A helical surface that mixes greasy side chains with charged ones poses a double problem: a binder must cover the hydrophobic groups without cutting the nearby charges off from water or a partner. The site here, on a GntR family DNA-binding transcriptional regulator from Micromonosporaceae, set methionine, tyrosine and leucine among glutamate, lysine and arginine. The binder was a nanobody. All structures and changes in binding described here were computed, not measured.

Target sequence: MSTAQPSFRRIVNEITEKIKTGELAPGTKLPSTSQLAAMYEVSTGTVYRALSLLHDRDLIIGQPGRGTYVADPADK

Starting nanobody: QLQLVESGGGLVQAGGSMRLSCAASGTISEILMGWHRQAPGKQRELVAKIVGGLTLADDSVKGRFTISRDNTKNTVYLQMNSLKVEDTAVYYCAAFDYSLGRYDYWGQGTQVTVSS

In silico complex, binder last:
């Protein structure tokens, strides 16, 4: 099946919007890579690229062994 | 096997509100859950989906419909506000099967009819 697969950029844009609107509050744990892949109907590799860009924009932070979280600017 | 039972549908006037419920026979906390709908003569289409704290809604219902979940009751909800005649459809609750890579558990559906 080949629809024009939304690029990792669509995923980045949607998660960014949800962070900005507060639907994903600071400190919230994001779903796992496999859950996000199912949610957006993409490969886990595409999810990883999206998460890397969100991280580069300081919107999320990885916590080794615990997963990925929405960045909390109040954290020290 | 996971069983899903929808409820809460019926007749409502345009501009009105309605909440659908989907009771699951087992734990849904880690499962991607969705509401789909099928209007007469049309293909079934996704309305909204939820996993963890993340929700997505189709553009045609964004801002009007909200999906939510109560993990203690194993229940998913669809709050439908500002209903339009074009929202008339059978609404189905579905659960994603990660091993199959698709929604594979479906309820029997609940009819929503929006009158002008």
């Amino acid at each position: 099946m080949s629809t024009a697969q939304p690029s990792f950029r669509r995923i980045v844009n949607e998660i960014t919007e949800k962070i900005k609107t507060g639907e994903l509050a600071p400190g919230t744990k994001l779903p796992s890579t496999s859950q996000l892949a199912a949610m957006y109907e993409v490969s886990t590799g595409t999810v990883y690229r999206a998460l890397s860009l969100l991280h580069d924009r300081d919107l999320i932070i990885g916590q080794p062994g615990r997963g990925t979280y929405v960045a909390d600017p109040a954290d020290k | 096997q996971l069983q899903l039972v929808e409820s809460g549908g019926g007749l409502v006037q345009a501009g009105g509100s309605m909440r659908l419920s989907c009771a699951a026979s087992g734990t849904i906390s880690e499962i991607l859950m969705g509401w789909h709908r099928q209007a007469p003569g049309k293909q079934r289409e996704l309305v909204a989906k939820i996993v963890g704290g993340l929700t997505l809604a189709d553009d045609s219902v964004k801002g009007r419909f909200t999906i939510s979940r109560d993990n203690t009751k194993n229940t998913v909800y669809l709050q439908m506000n500002s209903l339009k005649v074009e929202d008339t459809a059978v609404y189905y609750c579905a659960a994603f099967d990660y091993s199959l890579g698709r929604y594979d558990y479906w309820g029997q559906g609940t009819q929503v009819t929006v009158s002008s």

Residues are numbered sequentially along each chain, not by an antibody scheme. Each trial mutated the current lead, initially the starting nanobody, and was compared with it.

Trial 1 made L56R in CDR2, where the leucine had rested against the target's Met39 and Tyr40. The predicted binding call was no change, and the mutation was not kept. Arg56 retained both contacts and formed a salt bridge with the target's Glu14, but it also approached the target's Arg10. Attraction and repulsion may have roughly cancelled.

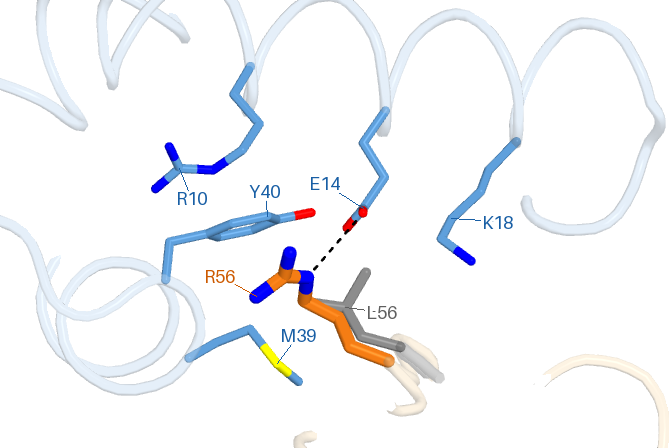
L56R with the old side chain in gray, the new one in orange, and target residues Arg10, Glu14, Lys18, Met39 and Tyr40 in blue. In every panel, a dashed line is a polar contact in that particular model; the text follows the consensus of the predictions, so the two can differ.

Trial 2 introduced L54W, replacing a CDR2 leucine that touched the target's Lys18, Met39 and Tyr40. The mutation was predicted to disfavor complex formation and was dropped. The variant could not be placed reliably on the target, so its contacts were unknown. The rigid double ring may have been too bulky for this spot.

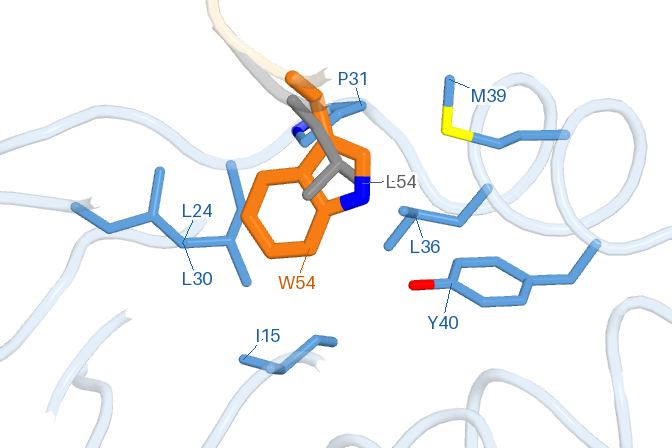
L54W among target residues including Ile15, Leu24, Pro31, Met39 and Tyr40.

Trial 3 paired L56F with F96R. The binder's Leu56 had lain against the target's Met39 and Tyr40, and its Phe96, in CDR3, against Ala38. Put simply, the pair was expected to make the nanobody stick far less tightly, and it was discarded. No dependable model of the complex emerged. Crowding at position 56 or a charge beside the alanine methyl group could each have contributed.

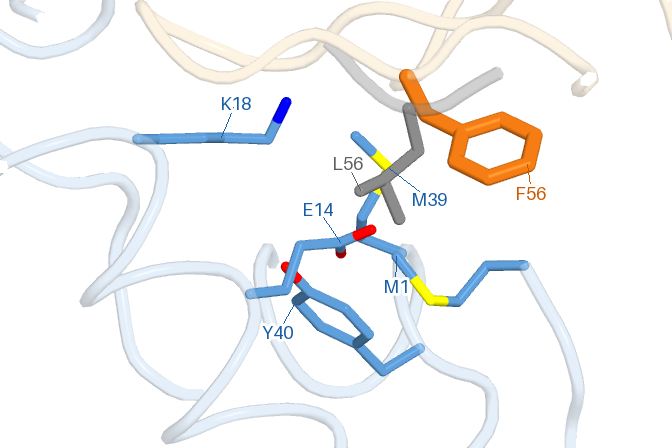
L56F near the target's Glu14, Lys18, Met39 and Tyr40.

Trial 4 combined L56V with F96R, again altering the side chains that covered the target's Ala38, Met39 and Tyr40. The computed call was a loss, leaving the current lead in place. The binding geometry was again uncertain. Arg96 was a natural suspect because both double mutants carried it, but it was never tested alone.

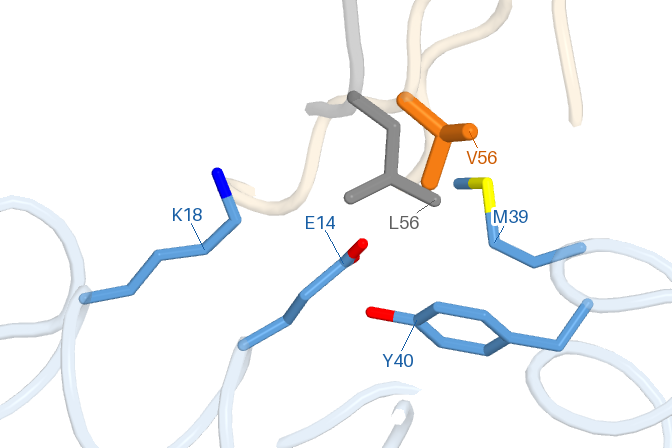
L56V beside the target's Glu14, Lys18, Met39 and Tyr40.

Trial 5 made S99R at a CDR3 serine that had no consistent contact with the target. In the prediction, the mutation favored complex formation, and the variant became the current lead. Arg99 found no lasting partner either, so the contacts did not explain the gain.

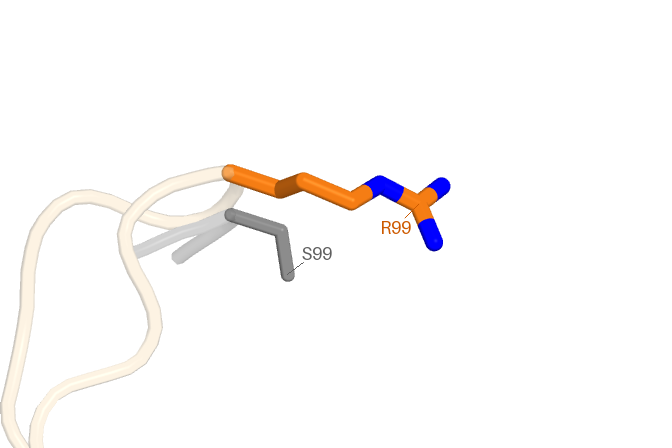
S99R, with no target residue near enough to be drawn.

Trial 6 tested L54Y at the leucine lying against the target's Lys18, Met39 and Tyr40. The nanobody was predicted to stick more tightly, and Tyr54 joined Arg99 in the current lead. The tyrosine kept the leucine's partners, extended to the target's Ile15, Leu24, Pro31 and Leu36, and hydrogen bonded to Tyr40. Its ring probably filled a hydrophobic pocket more completely while its hydroxyl found a polar partner. That apparently outweighed the loss of a salt bridge between the binder's Lys49 and the target's Glu41.

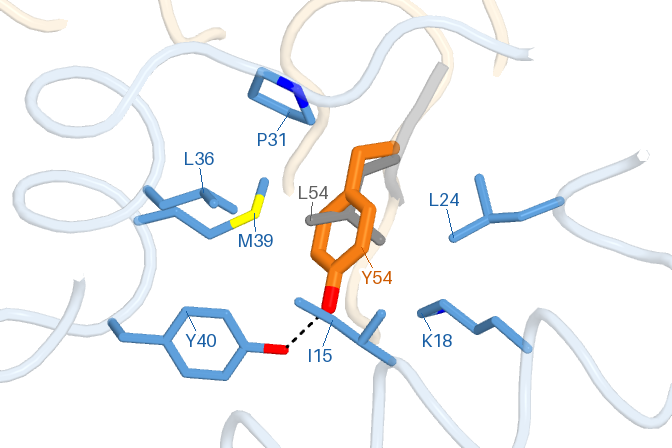
L54Y amid the target's Ile15, Lys18, Leu24, Pro31, Leu36, Met39 and Tyr40.

Trial 7 repeated L56R in this new background, where Leu56 still touched the target's Met39 and Tyr40. The predicted call was a loss, so leucine stayed. Arg56 again kept those contacts and paired with the target's Glu14, leaving no clear explanation for the difference from trial 1. A surface salt bridge often barely repays the cost of stripping water from its charges, so small shifts nearby may have tipped the balance.

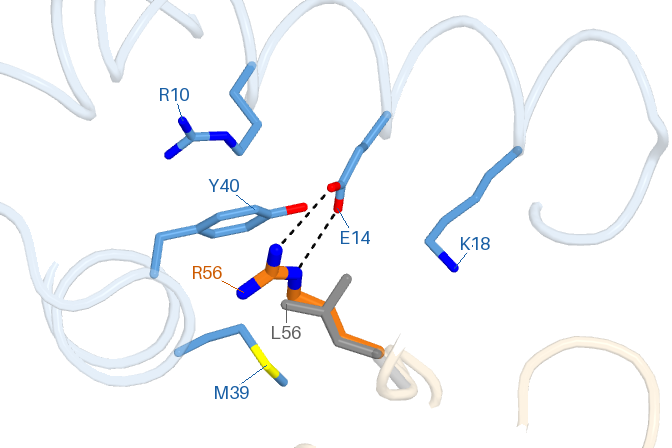
L56R with the target's Arg10, Glu14, Lys18, Met39 and Tyr40.

Trial 8 brought together K49S and Y103F. The binder's Lys49, in CDR2, had leaned on the target's Met39 and hydrogen bonded to its backbone, while Tyr103, in CDR3, had no stable target contact. The pair was computed to favor complex formation, and both mutations entered the current lead. Ser49 still touched Met39, without the hydrogen bond, and Phe103 remained unengaged.

Elsewhere, the binder's framework residues Leu46 and Lys62 gained, respectively, a contact with the target's Glu41 and a salt bridge with its Glu14. The target's Gln35 acquired a hydrogen bond to the binder's Tyr98 and lost a backbone hydrogen bond with the binder's Glu30, while the binder's Leu32 and Tyr98 left the target's Ala38. A shorter side chain at position 49 may have let the nanobody settle differently, but neither mutation was tested separately.

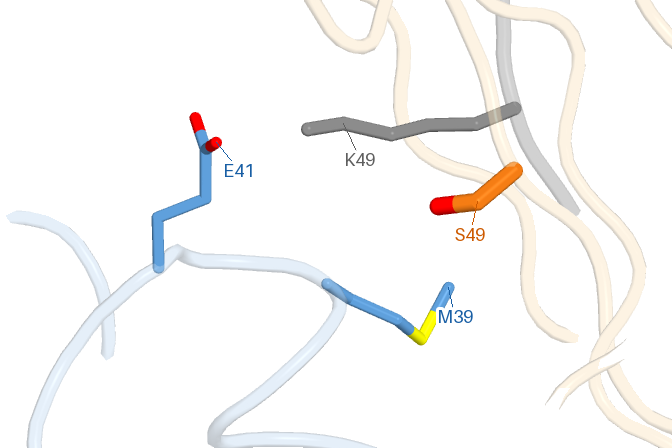
K49S next to the target's Met39 and Glu41.

Trial 9 made L32Y in CDR1, where the leucine sat against the target's Gln35 and Met39. In plain terms, the modelled nanobody stuck far less tightly, and the mutation was rejected. Tyr32 touched the target's Ala38 and Met39, while the binder's Leu46 lost Glu41 and its Ser49 lost Met39. The larger ring may have propped this part of the interface open.

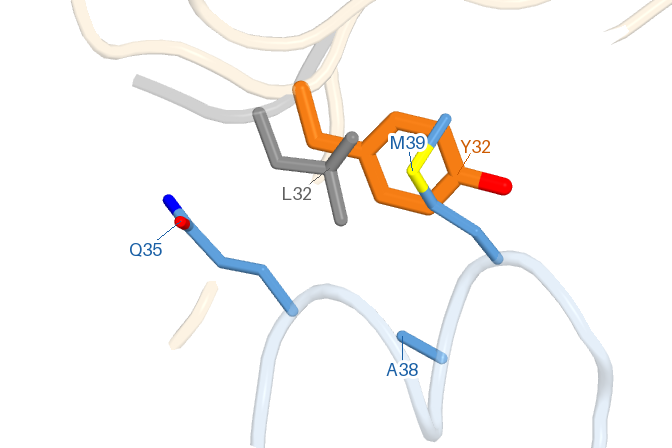
L32Y beside the target's Gln35, Ala38 and Met39.

Trial 10 introduced Y54E at the tyrosine that occupied the target's pocket and hydrogen bonded to its Tyr40. The predicted call was a large loss, and tyrosine was retained. No trustworthy bound arrangement was found. Glutamate probably gave up the ring's broad packing while bringing a charge into mostly nonpolar surroundings, a cost that the target's nearby Lys18 apparently could not offset.

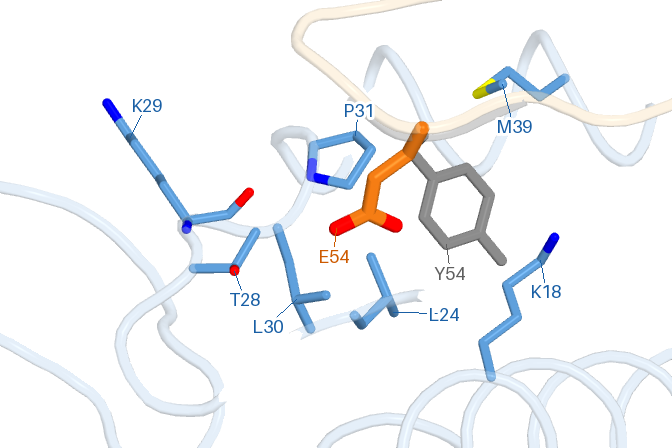
Y54E laid onto the earlier design's pose, with target residues including Lys18, Leu24, Pro31 and Met39.

Trial 11 tested F96Y, adding a hydroxyl to a ring that by then touched the target's Ser34 and Ala38. By prediction, this left complex formation essentially unaffected, and it was not adopted. Tyr96 stayed on Ala38 but no longer met Ser34. The hydroxyl made no hydrogen bond to the target, which suggested that the shared ring did the useful work.

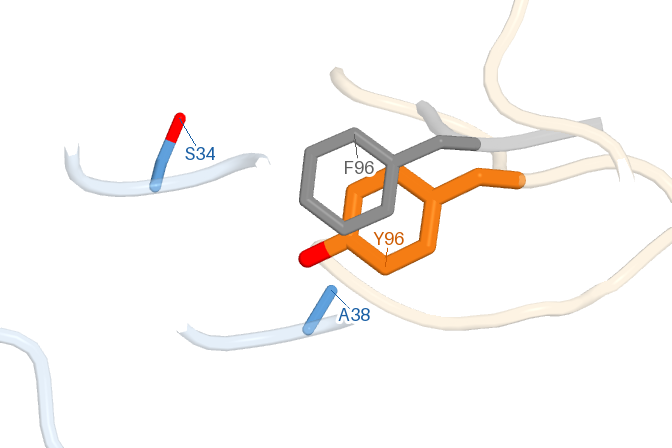
F96Y near the target's Ser34 and Ala38.

Trial 12 made Y98L in CDR3, where the tyrosine had both packed against and hydrogen bonded to the target's Gln35. The nanobody was expected to stick about as before, so the current lead stood. Leu98 only grazed the target's Ser32, Ser34 and Gln35. The tyrosine's contacts were perhaps worth little because water could satisfy the glutamine equally well.

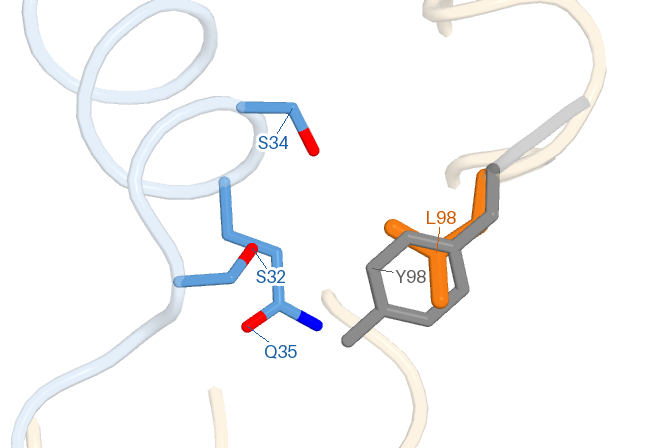
Y98L with the target's Ser32, Ser34 and Gln35.

Trial 13 introduced Y54Q, replacing the ring lodged among the target's Ile15, Leu24, Met39, Tyr40 and their neighbors. The computed call was a large loss, and the variant was set aside. Its position on the target could not be established with confidence. Since neutral glutamine fared much like glutamate, the missing hydrophobic ring seemed a better explanation for both results than charge alone.

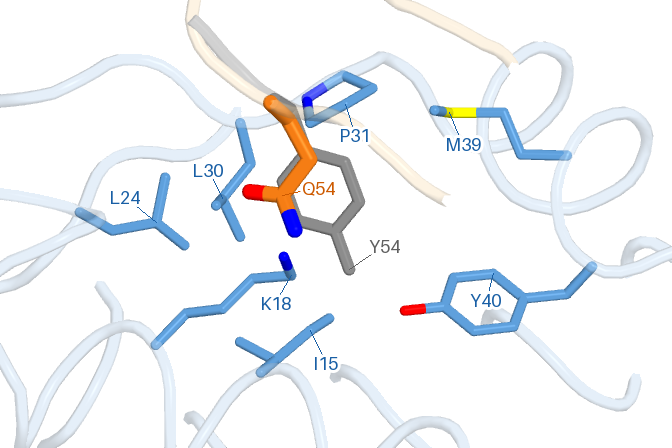
Y54Q laid onto the earlier design's pose, with target residues including Ile15, Leu24, Met39 and Tyr40.

Trial 14 combined T55S and L56I in CDR2. The binder's Thr55 had made a backbone hydrogen bond to the target's Lys18, and its Leu56 had covered Met39 and Tyr40. The pair was predicted to have little effect on complex formation and was not carried forward. Those contacts all persisted, and the binder's Ala57 added a backbone hydrogen bond to the target's Arg10. The tolerance was plausible, since a backbone bond needs no particular side chain and isoleucine preserves leucine's greasy bulk.

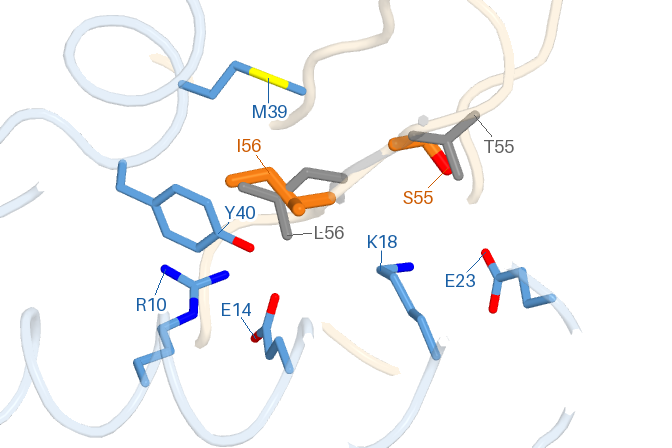
T55S and L56I near the target's Arg10, Glu14, Lys18, Glu23, Met39 and Tyr40.

Trial 15 paired I50R with L56R. In CDR2, Ile50 had only brushed the target's Met39, whereas Leu56 lay against both Met39 and Tyr40. Put simply, the modelled nanobody held on about as tightly as before, and neither mutation was kept. Arg50 remained marginal. Arg56 preserved the packing, probably through its hydrocarbon stem, and hydrogen bonded to the Met39 backbone. The binder's Phe96 reached the target's Gln35, but its Val51 lost Met39, so gains and losses may have balanced.

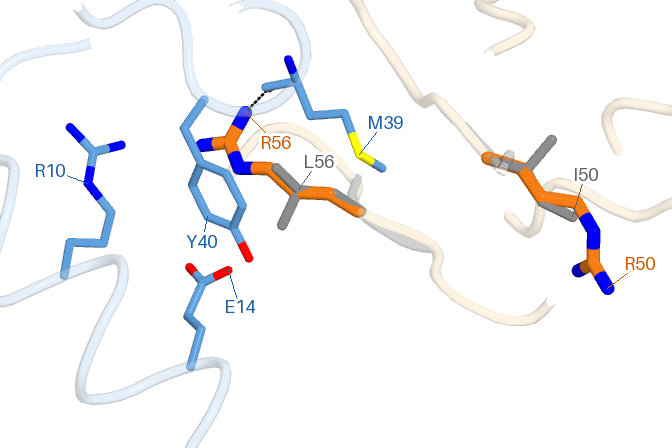
I50R and L56R with the target's Arg10, Glu14, Met39 and Tyr40.

Trial 16 made L32K and Y98T together. The binder's Leu32 had touched the target's Gln35 and Met39, and its Tyr98 had rested on Gln35 and hydrogen bonded to it. The predicted call was a loss, and the current lead was unchanged. Lys32 lay against the target's Ala38 and Met39, hydrogen bonded to their backbones and formed a salt bridge with Glu41, which the binder's Phe96 also reached. Thr98 had no steady partner, however, and the binder's Leu46, Ser49 and Lys62 lost their respective links to Glu41, Met39 and Glu14. The new polar bonds may have come at the price of the wider fit, though the mutations' effects could not be separated.

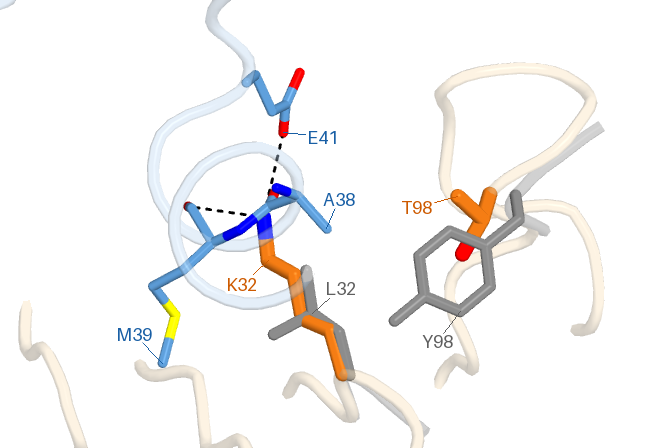
L32K and Y98T, with the old binder laid onto the new pose beside the target's Ala38, Met39 and Glu41.

The best design overall carried K49S, L54Y, S99R and Y103F. Its predicted binding was far better than that of the starting nanobody, and its interface was modelled with confidence.

Final nanobody: QLQLVESGGGLVQAGGSMRLSCAASGTISEILMGWHRQAPGKQRELVASIVGGYTLADDSVKGRFTISRDNTKNTVYLQMNSLKVEDTAVYYCAAFDYRLGRFDYWGQGTQVTVSS

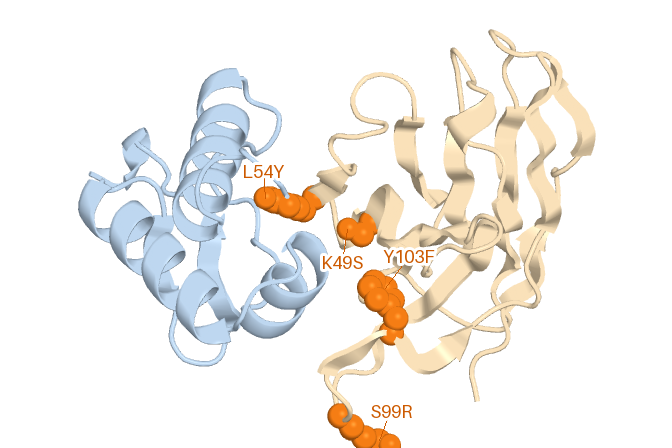
The whole final complex, with the target in pale blue, the binder in pale orange and the side chains that differ from the start as orange spheres.

The predictions favored a binder that surrounded the target's Met39 with compact side chains, here Leu32, Leu46, Ser49, Val51 and Leu56, and filled the adjoining pocket with Tyr54. At binder position 54, tyrosine surpassed leucine, tryptophan fell below leucine, and glutamate and glutamine were strongly disfavored. An aliphatic residue suited position 56, where arginine never brought a gain. Position 96 accepted phenylalanine or tyrosine over the target's Ala38, and position 98 tolerated leucine. Polar support came from the binder's Thr55 backbone and Lys62, which met the target's Lys18 and Glu14. Arg99 was favored for no visible reason, and Ser49 and Phe103 were supported only as a pair. The predictions argued against tyrosine at position 32 and, less certainly because they came in double mutants, against lysine there or arginine at position 96. Overall, they favored a close hydrophobic fit over charged side chains placed directly on the patch around the target's Met39.